Interviewer: What is the target?

Designer: It is the small subunit of a bacterial acetolactate synthase, the regulatory part of an enzyme that helps make branched-chain amino acids.

Interviewer: The target sequence is: MFKIIIATVSNTPGVLNQVSSLLRRRNFNICSLTVAPMIDKNFSKMIINLEEGVDATQVSKHLHKLINVLKVSIYNGDSTDIILHESLFLKVNATRASRAEVLQFGAVYNATIVNLNNKDITFQYSAHPDKIQEFIEIMTTFGIKDVVQSGITAIGK

The starting design, a 65-residue minibinder, is: GEFPERYFDFLYSDPVEEFFEKFEKKQKEEGNEVTLFIKFKDNKLKLVIVDKDGEPLEEREVERN

Folding the sequences together gives this model.
Amino acid sequence: MFKIIIATVSNTPGVLNQVSSLLRRRNFNICSLTVAPMIDKNFSKMIINLEEGVDATQVSKHLHKLINVLKVSIYNGDSTDIILHESLFLKVNATRASRAEVLQFGAVYNATIVNLNNKDITFQYSAHPDKIQEFIEIMTTFGIKDVVQSGITAIGK
Amino acid sequence: GEFPERYFDFLYSDPVEEFFEKFEKKQKEEGNEVTLFIKFKDNKLKLVIVDKDGEPLEEREVERN
Repeated sequence: MFKIIIATVSNTPGVLNQVSSLLRRRNFNICSLTVAPMIDKNFSKMIINLEEGVDATQVSKHLHKLINVLKVSIYNGDSTDIILHESLFLKVNATRASRAEVLQFGAVYNATIVNLNNKDITFQYSAHPDKIQEFIEIMTTFGIKDVVQSGITAIGK
Repeated sequence: GEFPERYFDFLYSDPVEEFFEKFEKKQKEEGNEVTLFIKFKDNKLKLVIVDKDGEPLEEREVERN
């Protein structure tokens, strides 16, 4: 079972390098890292998806030693105590032959059309990571021109 | 036979450091309204900065040797 760490960090230059150097030096393997703004603009949330088998308590312990890390919380990735979310921009080929079907799948997933022209349609879609993957897979049959996939964002309940 | 991915996530530090500097610069310019995403997939490190609306501002891909 993988773990997710949510840390509050100060927006001090070099904090990203401090955290990434710590993870590297301690051989704490990760799957993703997200740094997102907080309402208080002096701080950011750092969301770290740890690879399965990494000792999250040790990661938290070392992170707390960094002067710019103010708070660290640990969650199990499948816990009901956390809400997981991912965002996607997906540009899909939409020929005259395929356009109607592409639009229908977009509607089924409640994806938002953010651009369209005579060659392609660009969707914005936000959902649980499993749904994001599902949407990409179903659209693959039409040809994907471009994908910008966020990392995982998460908030504790 | 395992190849844990932990070393590959950080082996290409110079490009990652450059991208972190871009992010920090954009934080100042955008009033801390940008988000950095880093993801390891398919033997590549993908980095993206998005604005408050989720629109991509910068993207980078870093491969192993």

Where does it sit?

Designer: Along an exposed strand of the target, C31 to A36, which pairs with the binder's first strand. The binder's first helix covers target L16 beside it, and an early binder loop reaches target N27 and N29. All the structures and changes in binding here are predictions, not measurements. Each design is compared with the working design, the best up to that point.

Interviewer: What does E to R at position 5 do?

Designer: Binder E5, in the early loop, has no lasting contact with the target. Predicted binding is unchanged, so the starting design stays. Arginine finds no partner either, which probably explains why reversing the charge matters so little.

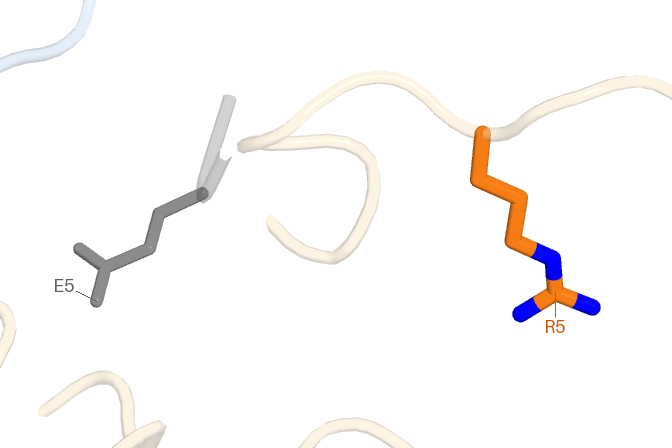
Binder E to R at position 5, with no target residue near enough to draw; close-ups show old side chains gray, new ones orange and target residues blue. The close-ups each come from a single predicted structure, whose polar contacts are dashed; the discussion ignores those that don't recur across predictions.

Interviewer: And E to K at position 5, with F to H at position 37?

Designer: Binder F37, on the first strand, lies against target T34, S150, G151 and T153. The design ranks about the same and is set aside. K5 touches nothing, while H37 loses T153 but hydrogen-bonds to T34, perhaps an even trade.

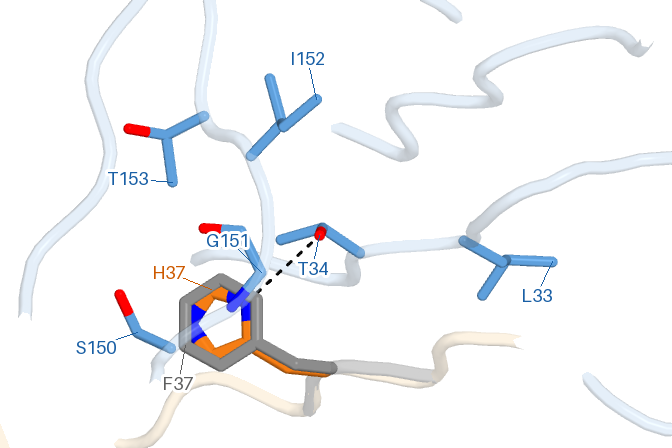
Binder F to H at position 37, near target T34, S150, G151 and T153.

Interviewer: What about Y to Q at position 12, with P to I at position 56?

Designer: Both are in binder loops. Y12 has no stable contact, and P56 rests on target F89 and V148. Predicted binding is stronger, and this becomes the working design. Q12 now meets target R24, while I56 has no persistent contact in this model. The flexible, polar glutamine may suit that arginine, but either mutation could be responsible.

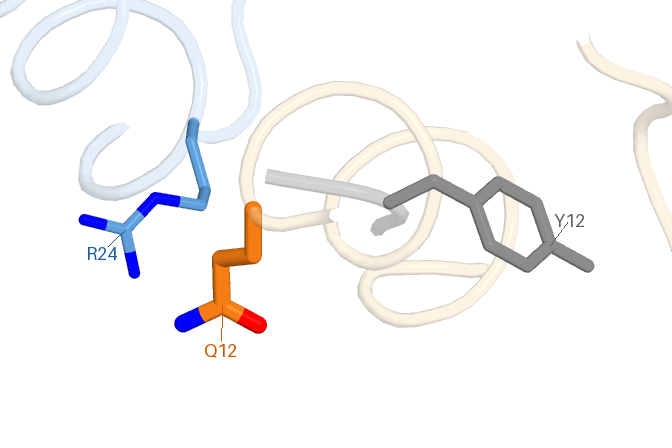
Binder Y to Q at position 12, beside target R24.

Interviewer: How about F to E at position 8, with G to F at position 54?

Designer: In the binder's loops, F8 touches target R24 and N27, and G54 is free. There is no predicted gain or loss, so neither mutation is kept. E8 retains those neighbors without forming a salt bridge to R24, and F54 reaches target S87. An added contact need not raise the ranking.

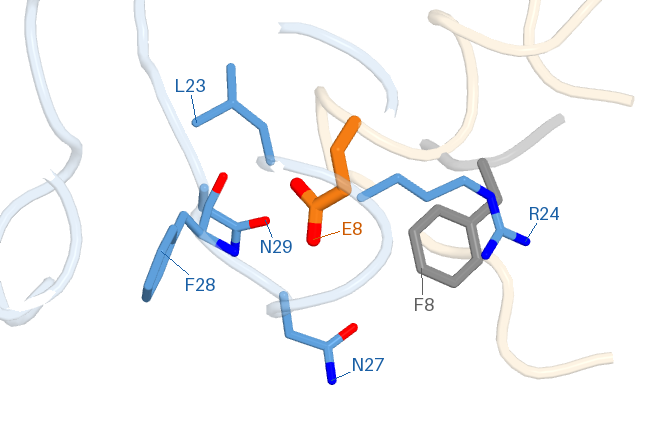
Binder F to E at position 8, near target R24, N27 and N29.

Interviewer: What happens with L to N at position 11?

Designer: Binder L11, in the early loop, only grazes target S20. The design is a poorer predicted binder and is dropped. N11 of the binder makes no regular contact, and its F8 loses target N27. Leucine may help seat the loop in a way that the smaller, polar asparagine cannot.

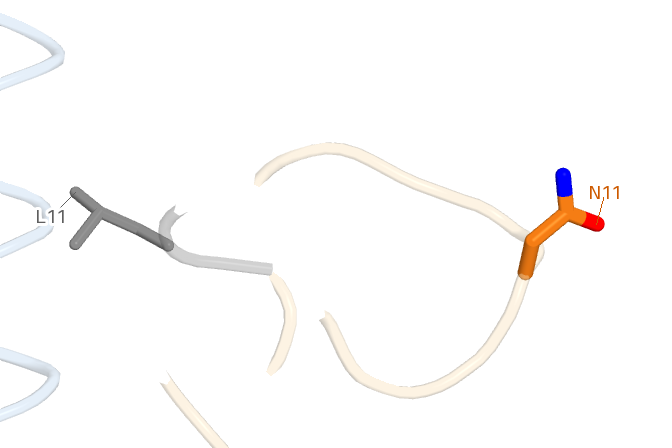
Binder L to N at position 11, with no target residue near enough to draw.

Interviewer: And E to Y at position 33, with I to F at position 38?

Designer: Binder E33, in a loop, forms a salt bridge with target K41. I38, on the first strand, meets target L33 through both its side chain and backbone hydrogen bonding. The predicted loss is large, and the pair is discarded. No reliable bound arrangement emerges. Removing the charge or crowding the strand with a rigid ring could each be the cause.

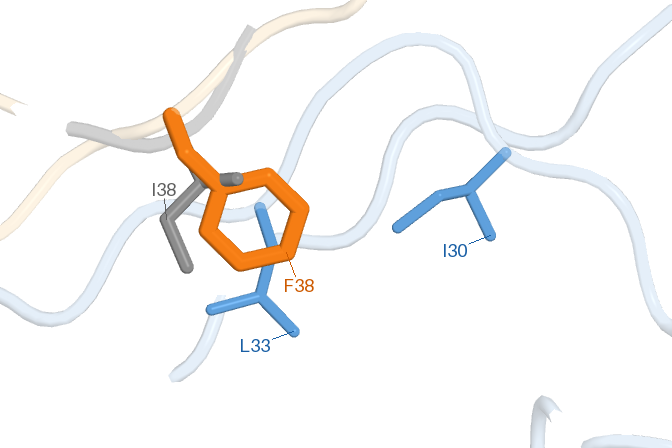
Binder I to F at position 38, overlaid on the earlier pose near target I30 and L33.

Interviewer: What about I to M at position 38, alone?

Designer: This replaces the same isoleucine against target L33. The ranking holds level, and I38 stays. Methionine preserves both kinds of contact with L33, and binder K39 gains target S32. A flexible hydrophobic chain seems to fit about as well as a branched one.

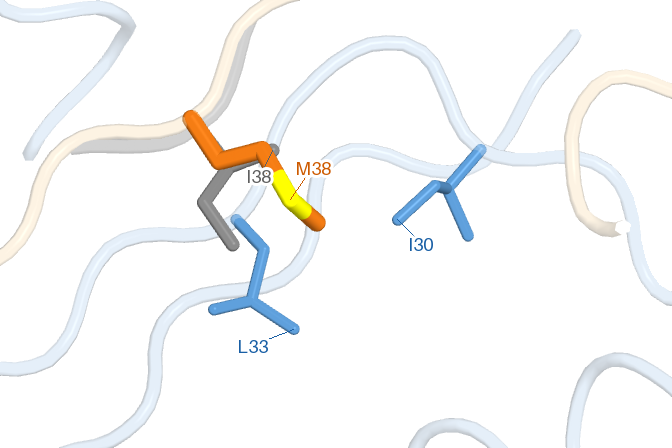
Binder I to M at position 38, near target I30 and L33.

Interviewer: How about F to V at position 8, with Q to R at position 27?

Designer: Binder F8 touches target R24 and N27, while Q27, on the first helix, hydrogen-bonds to target N11 and S44. This design is predicted to bind more tightly and takes over as the working design. V8 contacts R24 and N29, and R27 lies along N11, bonding to its side chain and backbone. Binder E24 loses target P13 and G14, and binder N32 loses P37. A better-seated loop or arginine's longer reach may outweigh those losses, but their shares are unknown.

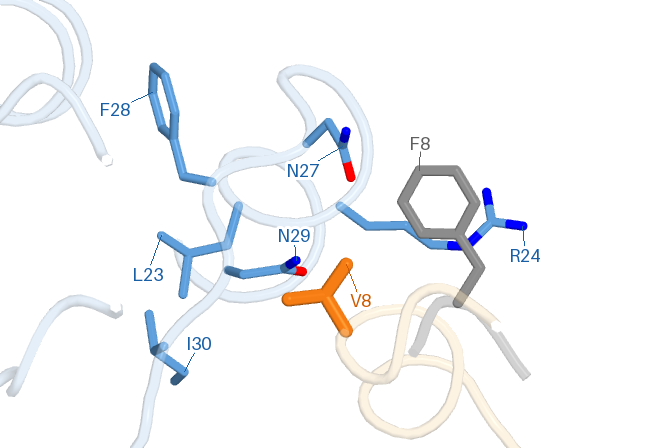
Binder F to V at position 8, near target L23, R24, N27 and N29.

Interviewer: What comes of F to M at position 20, with F to L at position 23?

Designer: Both rings project from the binder's first helix onto target L16, and F23 also touches V35. Predicted binding is much weaker, so both phenylalanines stay. The model cannot place this binder with confidence. Losing the rings together may leave that hydrophobic patch poorly covered or loosen the binder's own core.

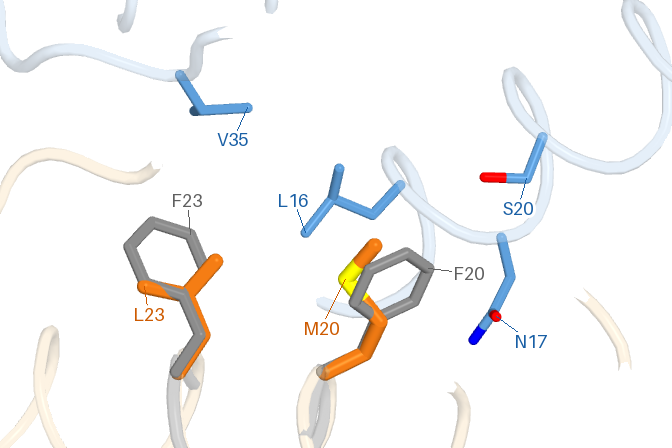
Binder F to M at position 20 and F to L at position 23, overlaid on the earlier pose near target L16 and V35.

Interviewer: And N to M at position 32, with K to F at position 39?

Designer: Binder N32, in a loop, hydrogen-bonds to the backbone of target K41. K39, on the first strand, forms a salt bridge with target E86. The design ranks lower and is not kept. M32 loses contact, although binder E33 gains target P37, and F39 spreads over target S32, Q149, S150 and G151. Methionine cannot replace asparagine's hydrogen bond, which may be the cost, but the ring could also fit poorly.

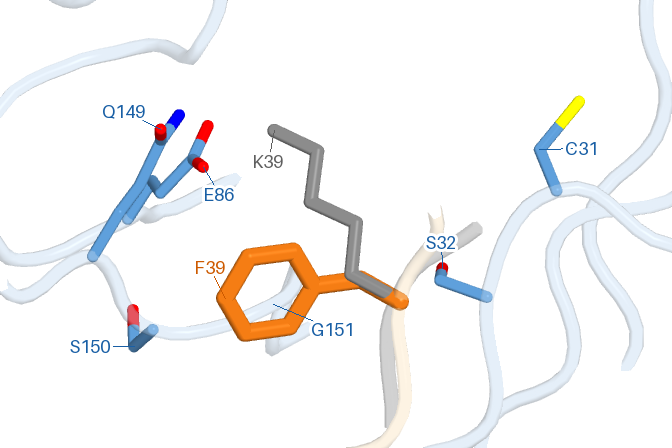
Binder K to F at position 39, near target S32, E86, Q149, S150 and G151.

Interviewer: What does Y to F at position 7 do?

Designer: In the working design, this loop tyrosine touches target N29 and hydrogen-bonds to target E51. The mutation brings a large predicted gain and is carried forward. F7 settles against target I30, C31 and S32, with a backbone hydrogen bond to N29. Binder V8 gains target F28 and binder L11 gains L23, though binder L36 loses L16. Without a hydroxyl needing water or a polar partner, the ring can probably tuck in and bring the loop with it.

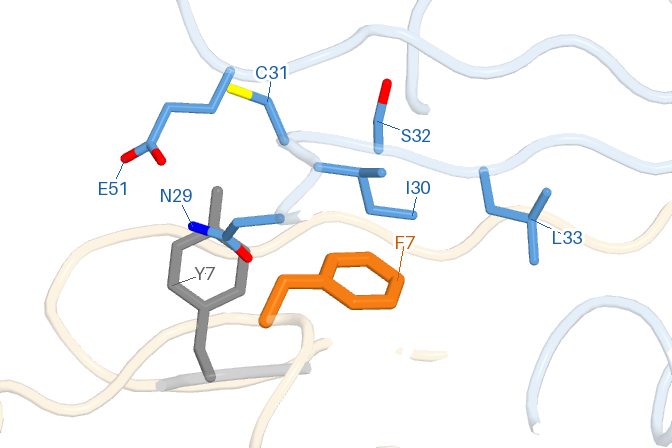
Binder Y to F at position 7, near target N29, I30, C31, S32 and E51.

Interviewer: What about F to I at position 20, with E to M at position 59?

Designer: Binder F20 contacts target L16, and E59, on the third strand, just brushes target V148. Predicted binding is much the same, and the working design stands. Both replacements keep those contacts, while binder V8 loses target L23 and binder K39 loses Q149. Position 20 apparently can do without a ring, at least with F23 present.

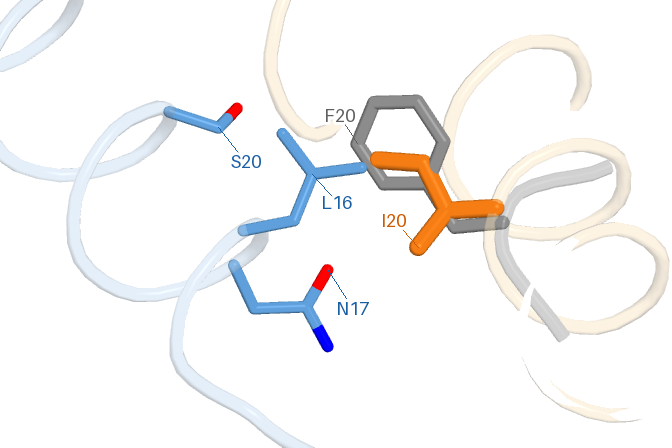
Binder F to I at position 20, near target L16, N17 and S20.

Interviewer: And I to M at position 38, in this working design?

Designer: Binder I38 still pairs with target L33 and leans against it. Again the ranking hardly moves, and isoleucine stays. Methionine reproduces those contacts, so the two look interchangeable here.

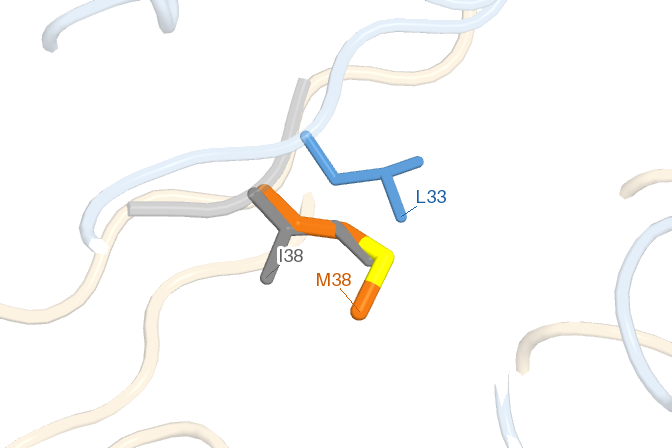
Binder I to M at position 38, beside target L33.

Interviewer: How about K to L at position 39?

Designer: Binder K39 now touches target S32 and Q149, besides its salt bridge with E86. The result is a better predicted binder, which becomes the working design. L39 sits against target Q149 and G151, and binder K41 gains a hydrogen bond to Q149. Binder V8 loses target F28, and binder F37 loses T153. A compact hydrophobic group may be worth more here than a salt bridge competing with water. The earlier design with F39 also lacked N32, so it doesn't settle whether a ring would serve.

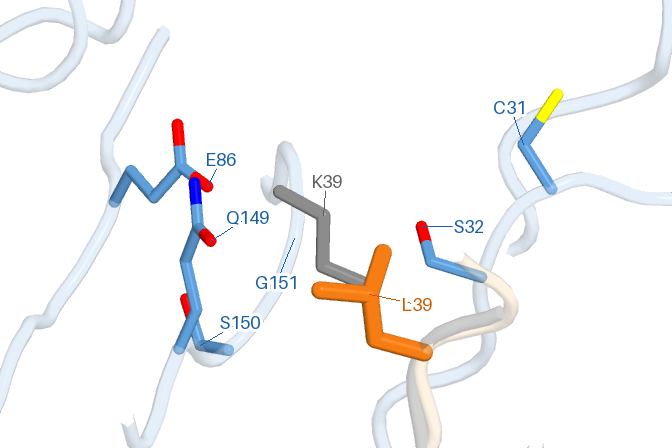
Binder K to L at position 39, near target E86, Q149 and G151.

Interviewer: What happens with F to Y at position 7?

Designer: Binder F7 lies against target I30, C31 and S32, its backbone bonded to N29. The design ranks far lower, so F7 remains. Tyrosine only skims N29 and I30. Binder L11 loses target L23 and L39 loses G151, although L36 regains L16. This mirrors the opposite mutation and supports the inference that the hydroxyl keeps the ring from seating.

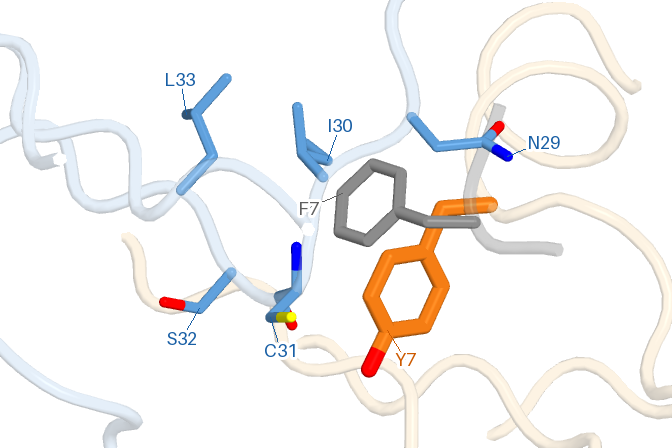
Binder F to Y at position 7, near target N29, I30, C31 and S32.

Interviewer: And L to A at position 36?

Designer: Binder L36, on the first strand, meets target V35 with both backbone and side chain. The design is predicted to bind more weakly and is dropped. Alanine keeps the backbone pairing but loses the side-chain contact, and contacts shift in the early loop and at binder L39 and I56. Strand pairing probably needs hydrophobic bulk beside it.

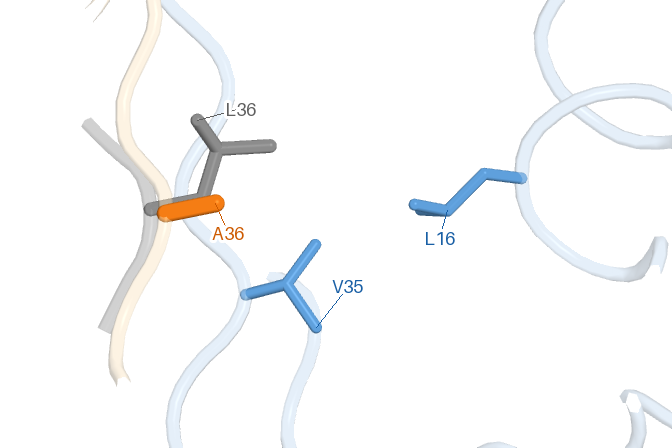
Binder L to A at position 36, near target L16 and V35.

Interviewer: What about F to M at position 7?

Designer: This removes the ring resting on target I30 to S32. Predicted binding is weaker, and phenylalanine is retained. M7 holds no consistent contact, and binder V8 loses its backbone bond to target N29, though L36 regains L16. Hydrophobicity alone seems insufficient, and a flat, rigid shape probably matters too.

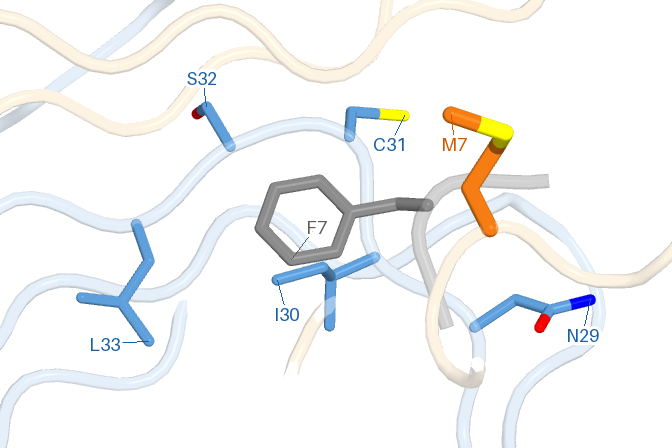
Binder F to M at position 7, near target N29, I30, C31 and S32.

Interviewer: And V to A at position 8, with D to Q at position 9?

Designer: In the early loop, binder V8 touches target L23 and N29 and bonds to N29 through its backbone, while D9 forms a salt bridge with target R24. This is a much poorer predicted binder, and neither mutation is kept. A8 touches only R24, and Q9 has no dependable partner. Binder R6 loses its bond to target N27, and F7 loses C31 and its bond to N29. The loop appears to loosen, whether from the lost bulk, the lost charge or both.

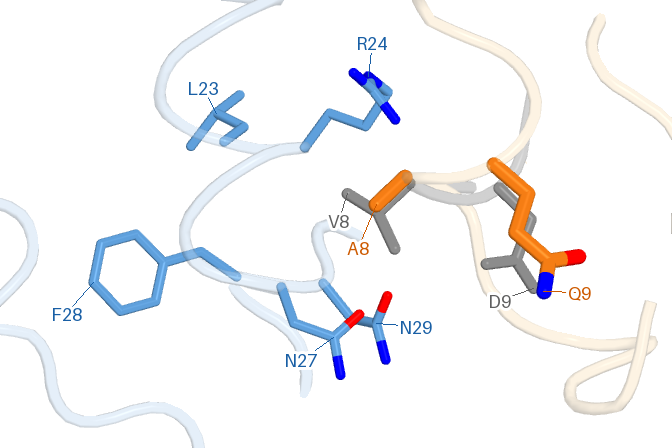
Binder V to A at position 8 and D to Q at position 9, near target L23, R24 and N29.

Interviewer: Which design is best overall?

Designer: The one carrying F7, V8, Q12, R27, L39 and I56. It ranks far higher than the start, with a confidently predicted interface in which I56 does touch target F89 and V148.

Its sequence is: GEFPERFVDFLQSDPVEEFFEKFEKKRKEEGNEVTLFILFKDNKLKLVIVDKDGEILEEREVERN

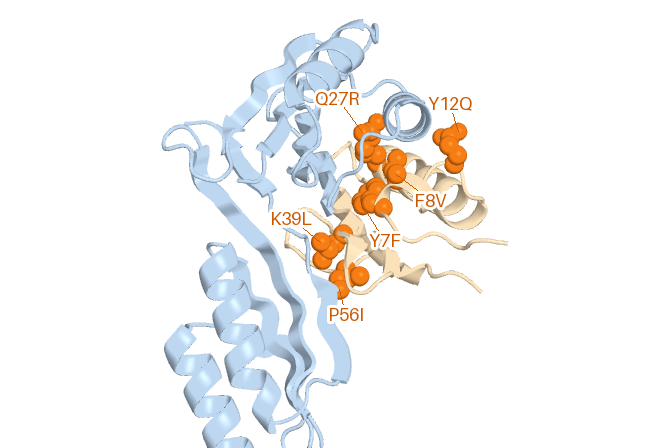
The final complex, with the target pale blue, the binder pale orange and side chains that differ from the start as orange spheres.

Interviewer: So what does this target want from a binder?

Designer: The predictions favor a strand paired with target C31, L33 and V35, carrying leucine at binder position 36, isoleucine or methionine at 38, and leucine at 39, facing target Q149 and G151. They also favor a well-seated early loop. The clearest preference is phenylalanine at binder position 7, against target I30 to S32, with leucine at 11 near target S20 and L23.

Evidence from paired mutations is less certain. It supports binder V8 near target N29, D9 and Q12 near target R24, R27 against target N11, and N32 bonded to the backbone of target K41. It also supports hydrophobic cover for target L16 and V35 from binder positions 20 and 23.

The predictions argue against tyrosine or methionine at binder position 7, asparagine at 11 and alanine at 36. They also warn against giving up both helix rings, changing V8 and D9 together to alanine and glutamine, and combining tyrosine at 33 with phenylalanine at 38.